The target is a bacterial SRPBCC family protein.

Target sequence: MAKIKRSATIKAPVEKVFAYTADPTSLTEWMVGMMDVSDVSGSGPDLHFHWRYKMAGIPFNGETRFIEYVPNEHTVSQSKGGIPSTFRWTFTPEAAATKVDLEVEYTIPVPVLGKLAERLVLKRNEREADLWMENIKERLEQ

Starting minibinder sequence: HVFTEDELLERMRRLMRRFPKELARSIIAVIARVSQEAVDEGERNPDIMEFSKNFLRAYRRWLKEQ

A model of the two together, with the target as the first chain:
């Protein structure tokens, strides 16, 4: 099981940061490789959606559901279809800014293809997560 | 332990049995792509280099089964 952790301080109020990052339609704006988000249904803790995503140029389709949703504080979502993953976001107000903590947990089929396959994919995904945080920050600090 | 070409081929077959076929094919293709990148870039970790070469050989054989 591979985990990626990233943090950023974003010069924007927590409500703005949460509203952007928790809106699934924003994924095509900041998540490198995200091609399309569709079939957005529900709201808040019931929110779920479908997506199309390219990893290393290889297309995946899937869906994501929130399993925890606390406005302006944190969310947990789980994905199926692609490489199964769990995204954990925590938002902490700090004066006029917001600290954002992201943890992504990927379930690569380690027992089937082994730990070295996981390391290869993880290294690539770590570079992409750095870009995600940079893109979110740029979008929100306008 | 670095998995051999034969072990990886059998593991690709197992992945195809345990997951939806489209997903399994996509996972195998991603790892083949990043394995080729590691070889082309001269990966310095000898275990990762050996794994990558073994994976690519297994991948070519696996493609013939498809």
């Amino acid at each position: 099981m591979a985990k990626i952790k990233r943090s950023a301080t974003i010069k924007a109020p927590v409500e703005k940061v949460f509203a952007y990052t928790a809106d699934p339609t924003s994924l095509t704006e900041w998540m490198v490789g995200m091609m399309d988000v569709s079939d957005v249904s529900g709201s808040g803790p019931d929110l779920h959606f479908h997506w199309r995503y390219k990893m290393a140029g290889i297309p995946f389709n899937g869906e994501t559901r929130f399993i925890e949703y606390v406005p302006n504080e944190h969310t947990v979502s789980q994905s199926k279809g692609g490489i199964p993953s769990t995204f954990r976001w925590t938002f902490t107000p700090e004066a006029a800014a917001t600290k954002v903590d992201l943890e992504v947990e990927y379930t690569i089929p380690v027992p089937v293809l082994g730990k070295l396959a996981e390391r290869l994919v993880l290294k690539r995904n770590e570079r992409e997560a750095d870009l995600w945080m940079e893109n979110i920050k740029e979008r929100l600090e306008q | 332990h670095v998995f051999t070409e034969d072990e990886l081929l059998e593991r690709m077959r197992r992945l195809m049995r345990r997951f939806p076929k489209e997903l399994a094919r996509s996972i195998i293709a991603v790892i083949a792509r990043v394995s080729q990148e590691a070889v082309d870039e001269g990966e310095r970790n000898p275990d990762i280099m050996e794994f990558s070469k073994n994976f690519l050989r297994a991948y070519r054989r696996w493609l013939k089964e498809q």

None of these binders has been made or assayed; their structures and binding effects are all predictions.

The first round makes two changes in the binder's third helix, S to Y at position 52 and F to Y at position 55. Predicted affinity is lower. Y52 leans on target L120, which the serine only grazed, while Y55 stays at the fringe of target L113. Meanwhile, binder I48 and F51 lose contact with L120, and binder F3 with L113, so the new contact seems to come at the expense of existing ones. The starting design remains the template, the best design so far and the base for the next change.

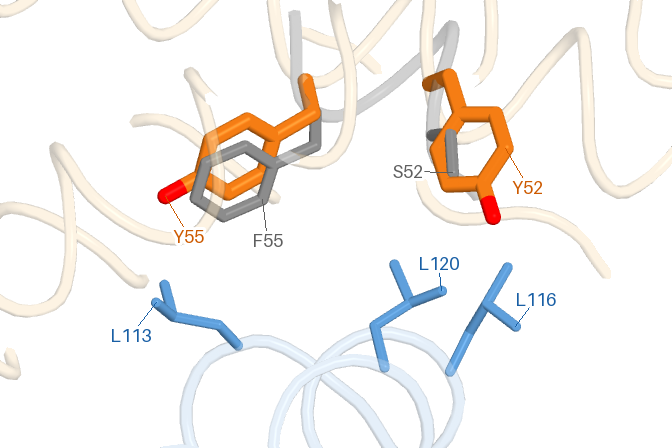
S to Y at position 52 and F to Y at position 55, with old side chains in gray, new ones in orange, and target L113, L116 and L120 in blue. Only one of the repeated predictions is pictured each time, with dashes for its possible hydrogen bonds; some don't hold up in repeat predictions, and the text doesn't count them.

Next, A to Q at position 38 is paired with D to T at position 47. The pair is predicted to be harmless but brings no gain. Q38, in the second helix, reaches target L120 more fully than alanine did, and T47, in the third, skims target L116 as the aspartate did. Binder R14 gains contact with target V112, but binder I48 loses L120. Gains and losses may cancel, and the template stays as it is.

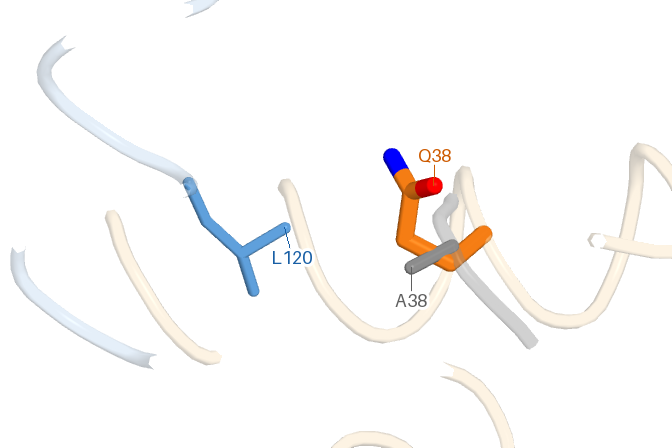
A to Q at position 38, shown with target L120.

In the first helix, R to L at position 14 is predicted to strengthen binding. The arginine hardly met target V112, whereas the leucine rests against it. Valine offers a small nonpolar surface, which a compact hydrocarbon side chain probably covers better than a long, flexible one whose charged tip prefers water. L14 enters the template.

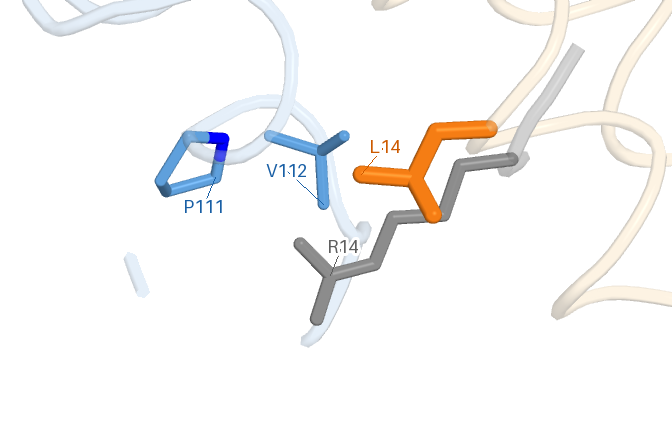
R to L at position 14, beside target P111 and V112.

The next round changes L to V at position 23, in the second helix, and predicted affinity is lower. In this comparison the leucine lightly brushes target F60 and G82, and the valine keeps only the brush with G82. Valine is shorter and branches close to the backbone, which also suits a helix less well; either property could contribute. The template keeps L23.

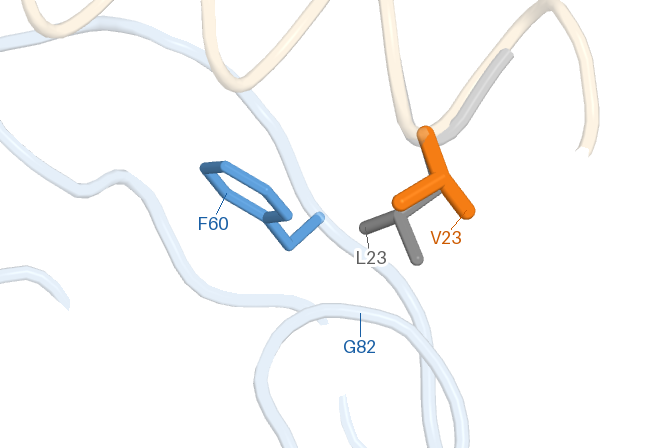
L to V at position 23, with target F60 and G82.

Further along the same helix, I to Y at position 31 is predicted to be harmful. The isoleucine sits against target L113 and A117, and the tyrosine keeps both and adds V121. Binder R11 also gains contact with target V112, so the contacts alone do not explain the result. One possibility is that a large ring with a polar hydroxyl fits poorly between closely spaced nonpolar surfaces. The change is dropped.

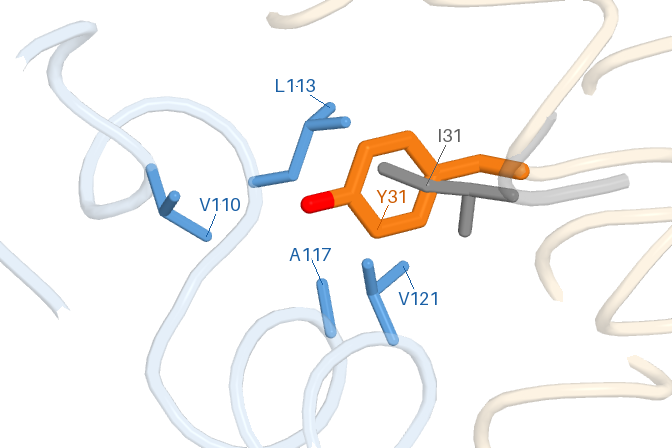
I to Y at position 31, among target V110, L113, A117 and V121.

Changing F to W at position 51, in the third helix, is predicted to weaken binding. The phenylalanine lies across L116, A117 and L120 on one face of a target helix. Tryptophan covers these and extends to target L113, but binder I31 loses its contact with A117. The larger ring may be crowding a neighbor out of a useful place. F51 stays.

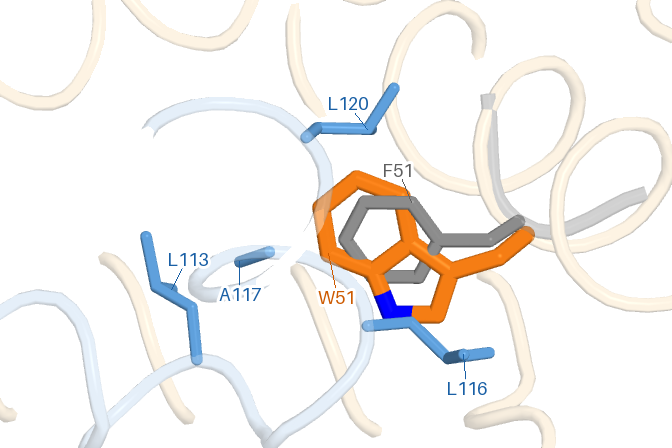
F to W at position 51, facing target L113, L116, A117 and L120.

In the loop at the binder's N terminus, the change is F to L at position 3. Predicted affinity is higher. The phenylalanine lay against target L113 and G114, and the leucine only skims them, so the gain is not explained by added contact. A smaller side chain here might let the rest of the binder settle more comfortably. The template now carries L3 and L14.

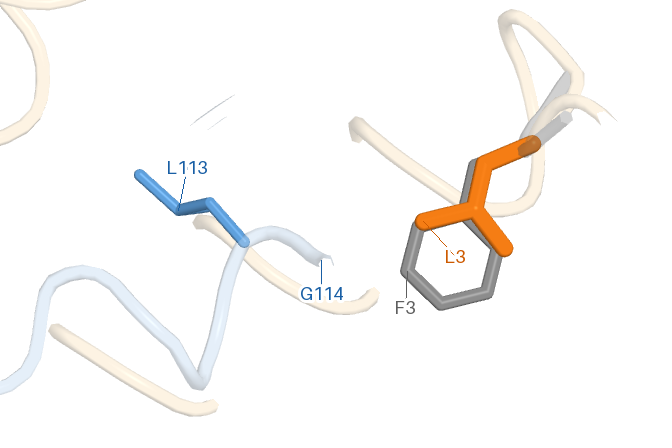
F to L at position 3, near target L113 and G114.

E to K at position 22, early in the second helix, leaves predicted affinity about the same. Neither side chain holds a lasting contact with the target. Even a charge reversal can matter little when a residue faces mostly solvent, as this one probably does. The template is unchanged.

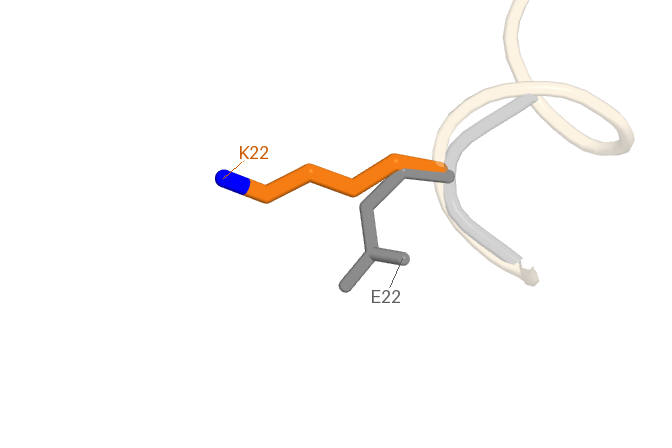
E to K at position 22, with no target residue near enough to be drawn.

The following round tries V to I at position 34, also in the second helix, and the predicted effect is neutral. The valine contacts target L120, and the isoleucine additionally reaches target A56, V121 and R124. There appears to be room for the extra carbon, but touching more residues does not by itself improve a design. V34 is retained.

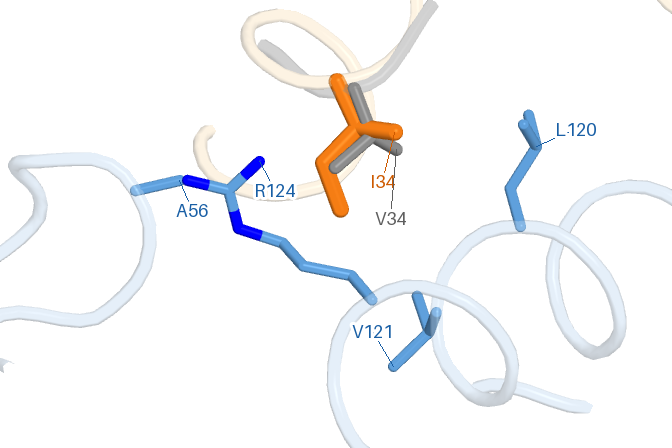
V to I at position 34, surrounded by target A56, L120, V121 and R124.

V to L at position 34 then comes together with F to L at position 51. Predicted affinity is much lower. L34 keeps target L120 and adds V121 and R124, but L51 holds only target L116, giving up A117 and L120. Binder I27 loses target P109 and V110, and binder I48 loses L120, although binder R11 and L23 gain contacts. Since isoleucine was tolerated at position 34, the missing ring is the likelier cause, but neither change is tried alone. Both are discarded.

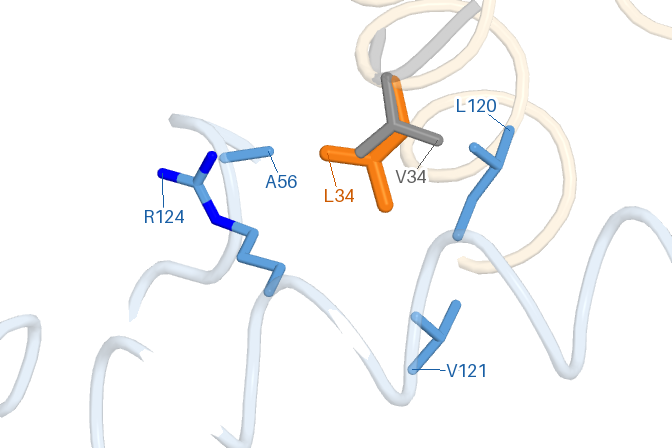
V to L at position 34, with target A56, L120, V121 and R124.

Combining E to K at position 22 with I to V at position 31 is predicted to be helpful. K22 now just reaches target N61. V31 keeps the isoleucine's contacts with target L113 and A117, and binder I27 gains target F60. The lysine alone made no clear difference on this same template, which points to the valine, though the two could cooperate. Taken with the tyrosine result, this suggests that position 31 is a tight spot suited to a small nonpolar side chain. Both K22 and V31 join the template.

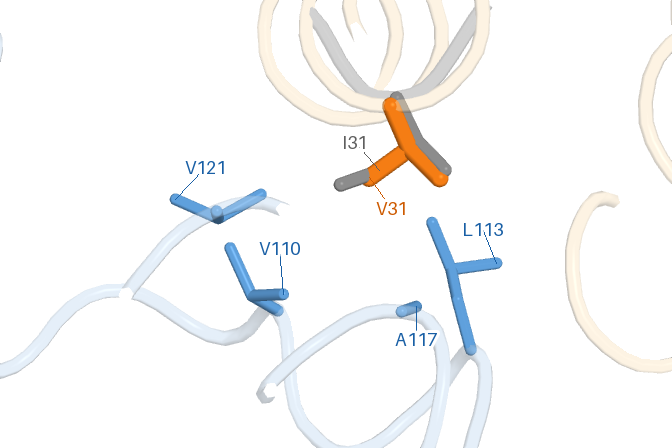
I to V at position 31, alongside target V110, L113, A117 and V121.

The next pair, A to L at position 29 and F to V at position 51, is predicted to weaken binding. Position 29, in the second helix, meets target I58 with either side chain. V51 retains target L116 but falls short of A117 and L120, and binder V31 also loses A117. The losses cluster around position 51, which suggests that valine cannot fill the ring's space, though a cost from L29 is not excluded. Neither change is kept.

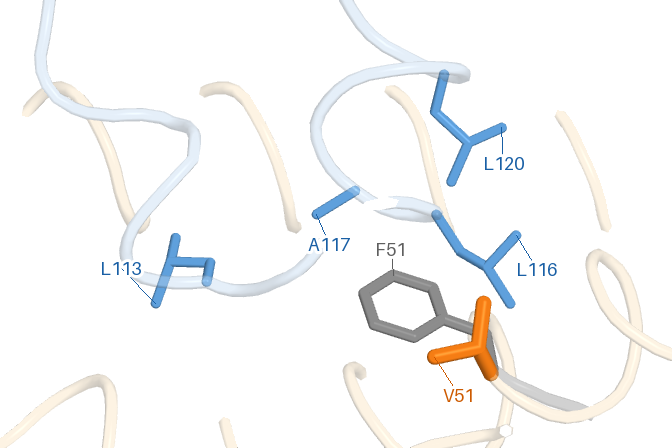
F to V at position 51, opposite target L113, L116, A117 and L120.

Near the end of the second helix, E to R at position 41 makes no clear difference to predicted affinity. The glutamate has no consistent partner on the target, and the arginine brings its positive charge close to target R127. Like charges repel, but flexible side chains in water can be screened or turn aside, which may be why no penalty shows. The template keeps E41.

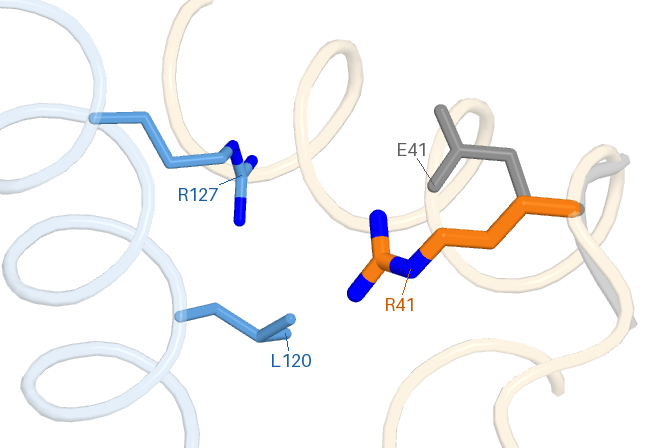
E to R at position 41, shown with target L120 and R127.

In the third helix, I to W at position 48 is made along with F to K at position 51. Together they are predicted to be very harmful. W48 keeps the isoleucine's contacts with target R119 and L120 and adds L116. K51 reaches only L116, losing target A117 and L120, and binder L23 loses target P109. Putting a charge where a ring covered a nonpolar patch is probably costly, although the tryptophan's share cannot be separated. The template stands.

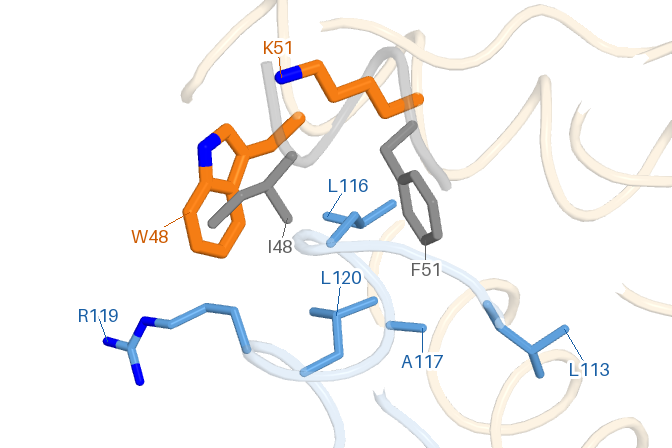
I to W at position 48 and F to K at position 51, with target L113, L116, A117, R119 and L120.

With S to V at position 35, in the second helix, predicted binding is essentially unchanged. Serine and valine both sit at the edge of target L120, so the added nonpolar surface apparently finds little to cover. Binder I48 loses target R119 and binder F51 loses L120 without an evident cost, a reminder that a single modelled contact need not be decisive. S35 remains.

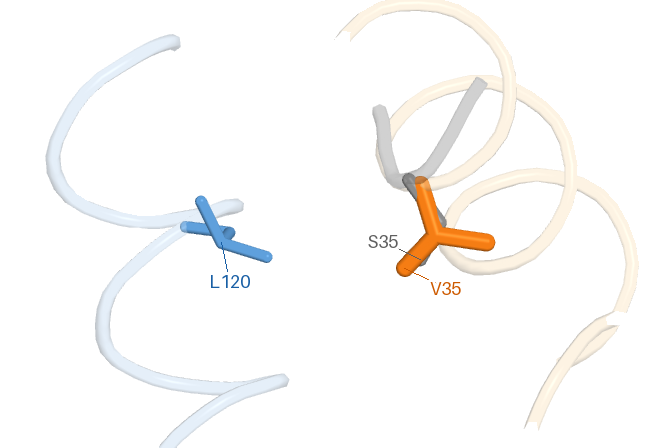
S to V at position 35, next to target L120.

Back in the first helix, R to I at position 11 is predicted to weaken binding greatly. The arginine donates a hydrogen bond to the backbone of target V112 and lies against L113. Isoleucine touches both residues, but its side chain cannot form that bond. Binder L14 also loses V112, and binder L15 and L23 lose target P109. The arginine may therefore hold this stretch of the target in register with the binder's nonpolar residues. R11 stays in the template.

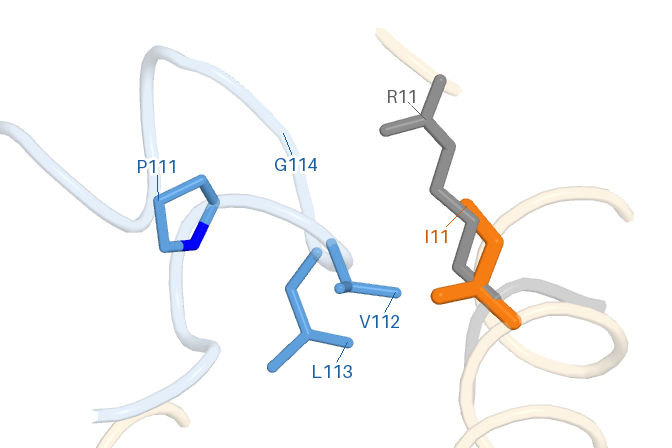
R to I at position 11, beside target P111, V112, L113 and G114.

Another round makes the change E to D at position 41, which is predicted to be neither helpful nor harmful. The side chain shortens, keeps its negative charge and still finds no regular partner on the target. Binder I48 loses target R119, with no apparent consequence. Like the arginine variant, this suggests that position 41 contributes little. The change is not carried forward.

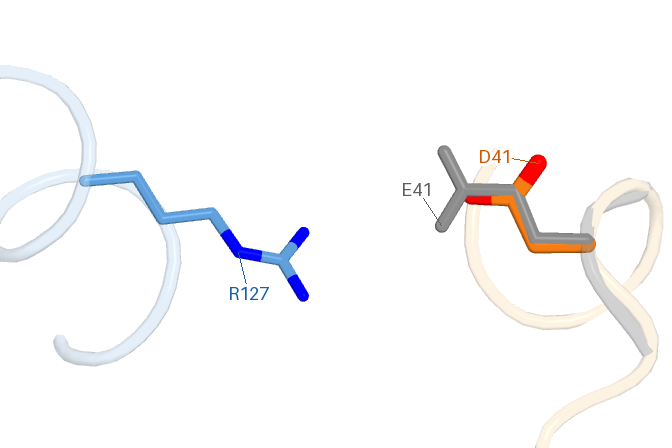
E to D at position 41, shown with target R127.

When R to E at position 11 is combined with D to N at position 47, predicted affinity is far lower. E11 still meets target L113, but the hydrogen bond to the V112 backbone is gone, as a carboxylate has no hydrogen to donate. N47 only grazes target L116, as the aspartate did. Binder L23 trades target P109 for F60, and binder I27 loses F60. Given the isoleucine result, and the earlier tolerance of a pair that included T47, losing the arginine is the probable cause. The template takes neither change.

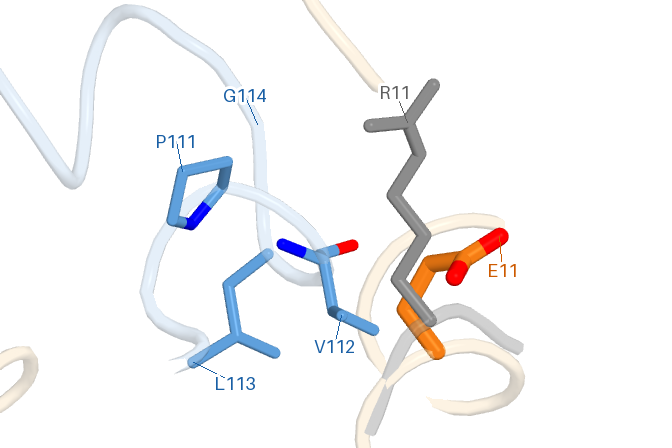
R to E at position 11, near target P111, V112, L113 and G114.

L to W at position 8, in the first helix, is paired with L to I at position 23. The two are predicted to weaken binding sharply. W8 presses on target L113, which the leucine scarcely reached. I23 gives up the leucine's contact with target P109 and only brushes G81 and G82. Binder R11 shifts its nonpolar contact from L113 to target V112, and binder I27 loses target F60 and I108. The tryptophan may crowd its neighbors, and isoleucine branches near the backbone like the valine tried at position 23, so either change could be responsible. Both are left out.

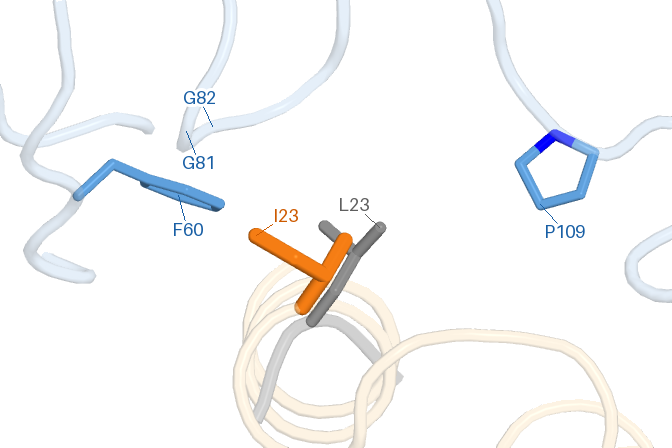
L to I at position 23, with target F60, G81, G82 and P109.

The best design of the series carries F to L at position 3, R to L at position 14, E to K at position 22 and I to V at position 31. Its predicted affinity is far higher than that of the starting design, and its interface is modelled with confidence.

Final sequence: HVLTEDELLERMRLLMRRFPKKLARSIIAVVARVSQEAVDEGERNPDIMEFSKNFLRAYRRWLKEQ

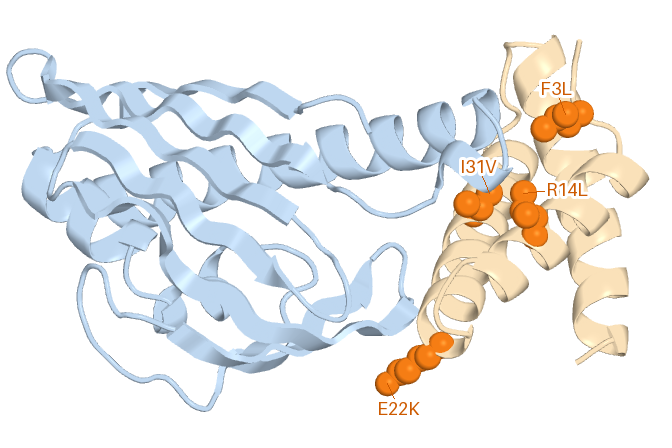
The whole final complex, with the target in pale blue, the binder in pale orange and the side chains that differ from the start as orange spheres.

Against this target, the predictions favor a closely fitted nonpolar surface anchored by a backbone hydrogen bond. Binder R11 supplies that bond to target V112, and both designs lacking the arginine have much lower predicted affinity. Beside it, leucine is preferred to arginine at position 14 for covering V112, while binder L15, F19, L23 and I27 gather around target P109. Leucine is the favored choice at position 23, where designs with valine or isoleucine fare worse.

Facing target L113, L116, A117 and L120, the predictions favor a small nonpolar residue such as valine at position 31 and phenylalanine at position 51. Every design with a larger, smaller or charged residue at 51 ranks lower, though only tryptophan is tried alone. Binder V34 and I48 also cover L120, and binder S26, A29 and V30 meet the target's strand residues M55, I58 and F60. At the rim, binder E37 and E43 form modelled salt bridges with target R124 and K123, respectively, although no round probes their worth.

The changes tried at positions 35, 38 and 41, and at 22 on its own, bring little predicted benefit. Above all, the predictions argue against removing the hydrogen bond donor at position 11, replacing the phenylalanine at 51, and adding bulky aromatic rings where the interface is already filled, even when they touch more of the target.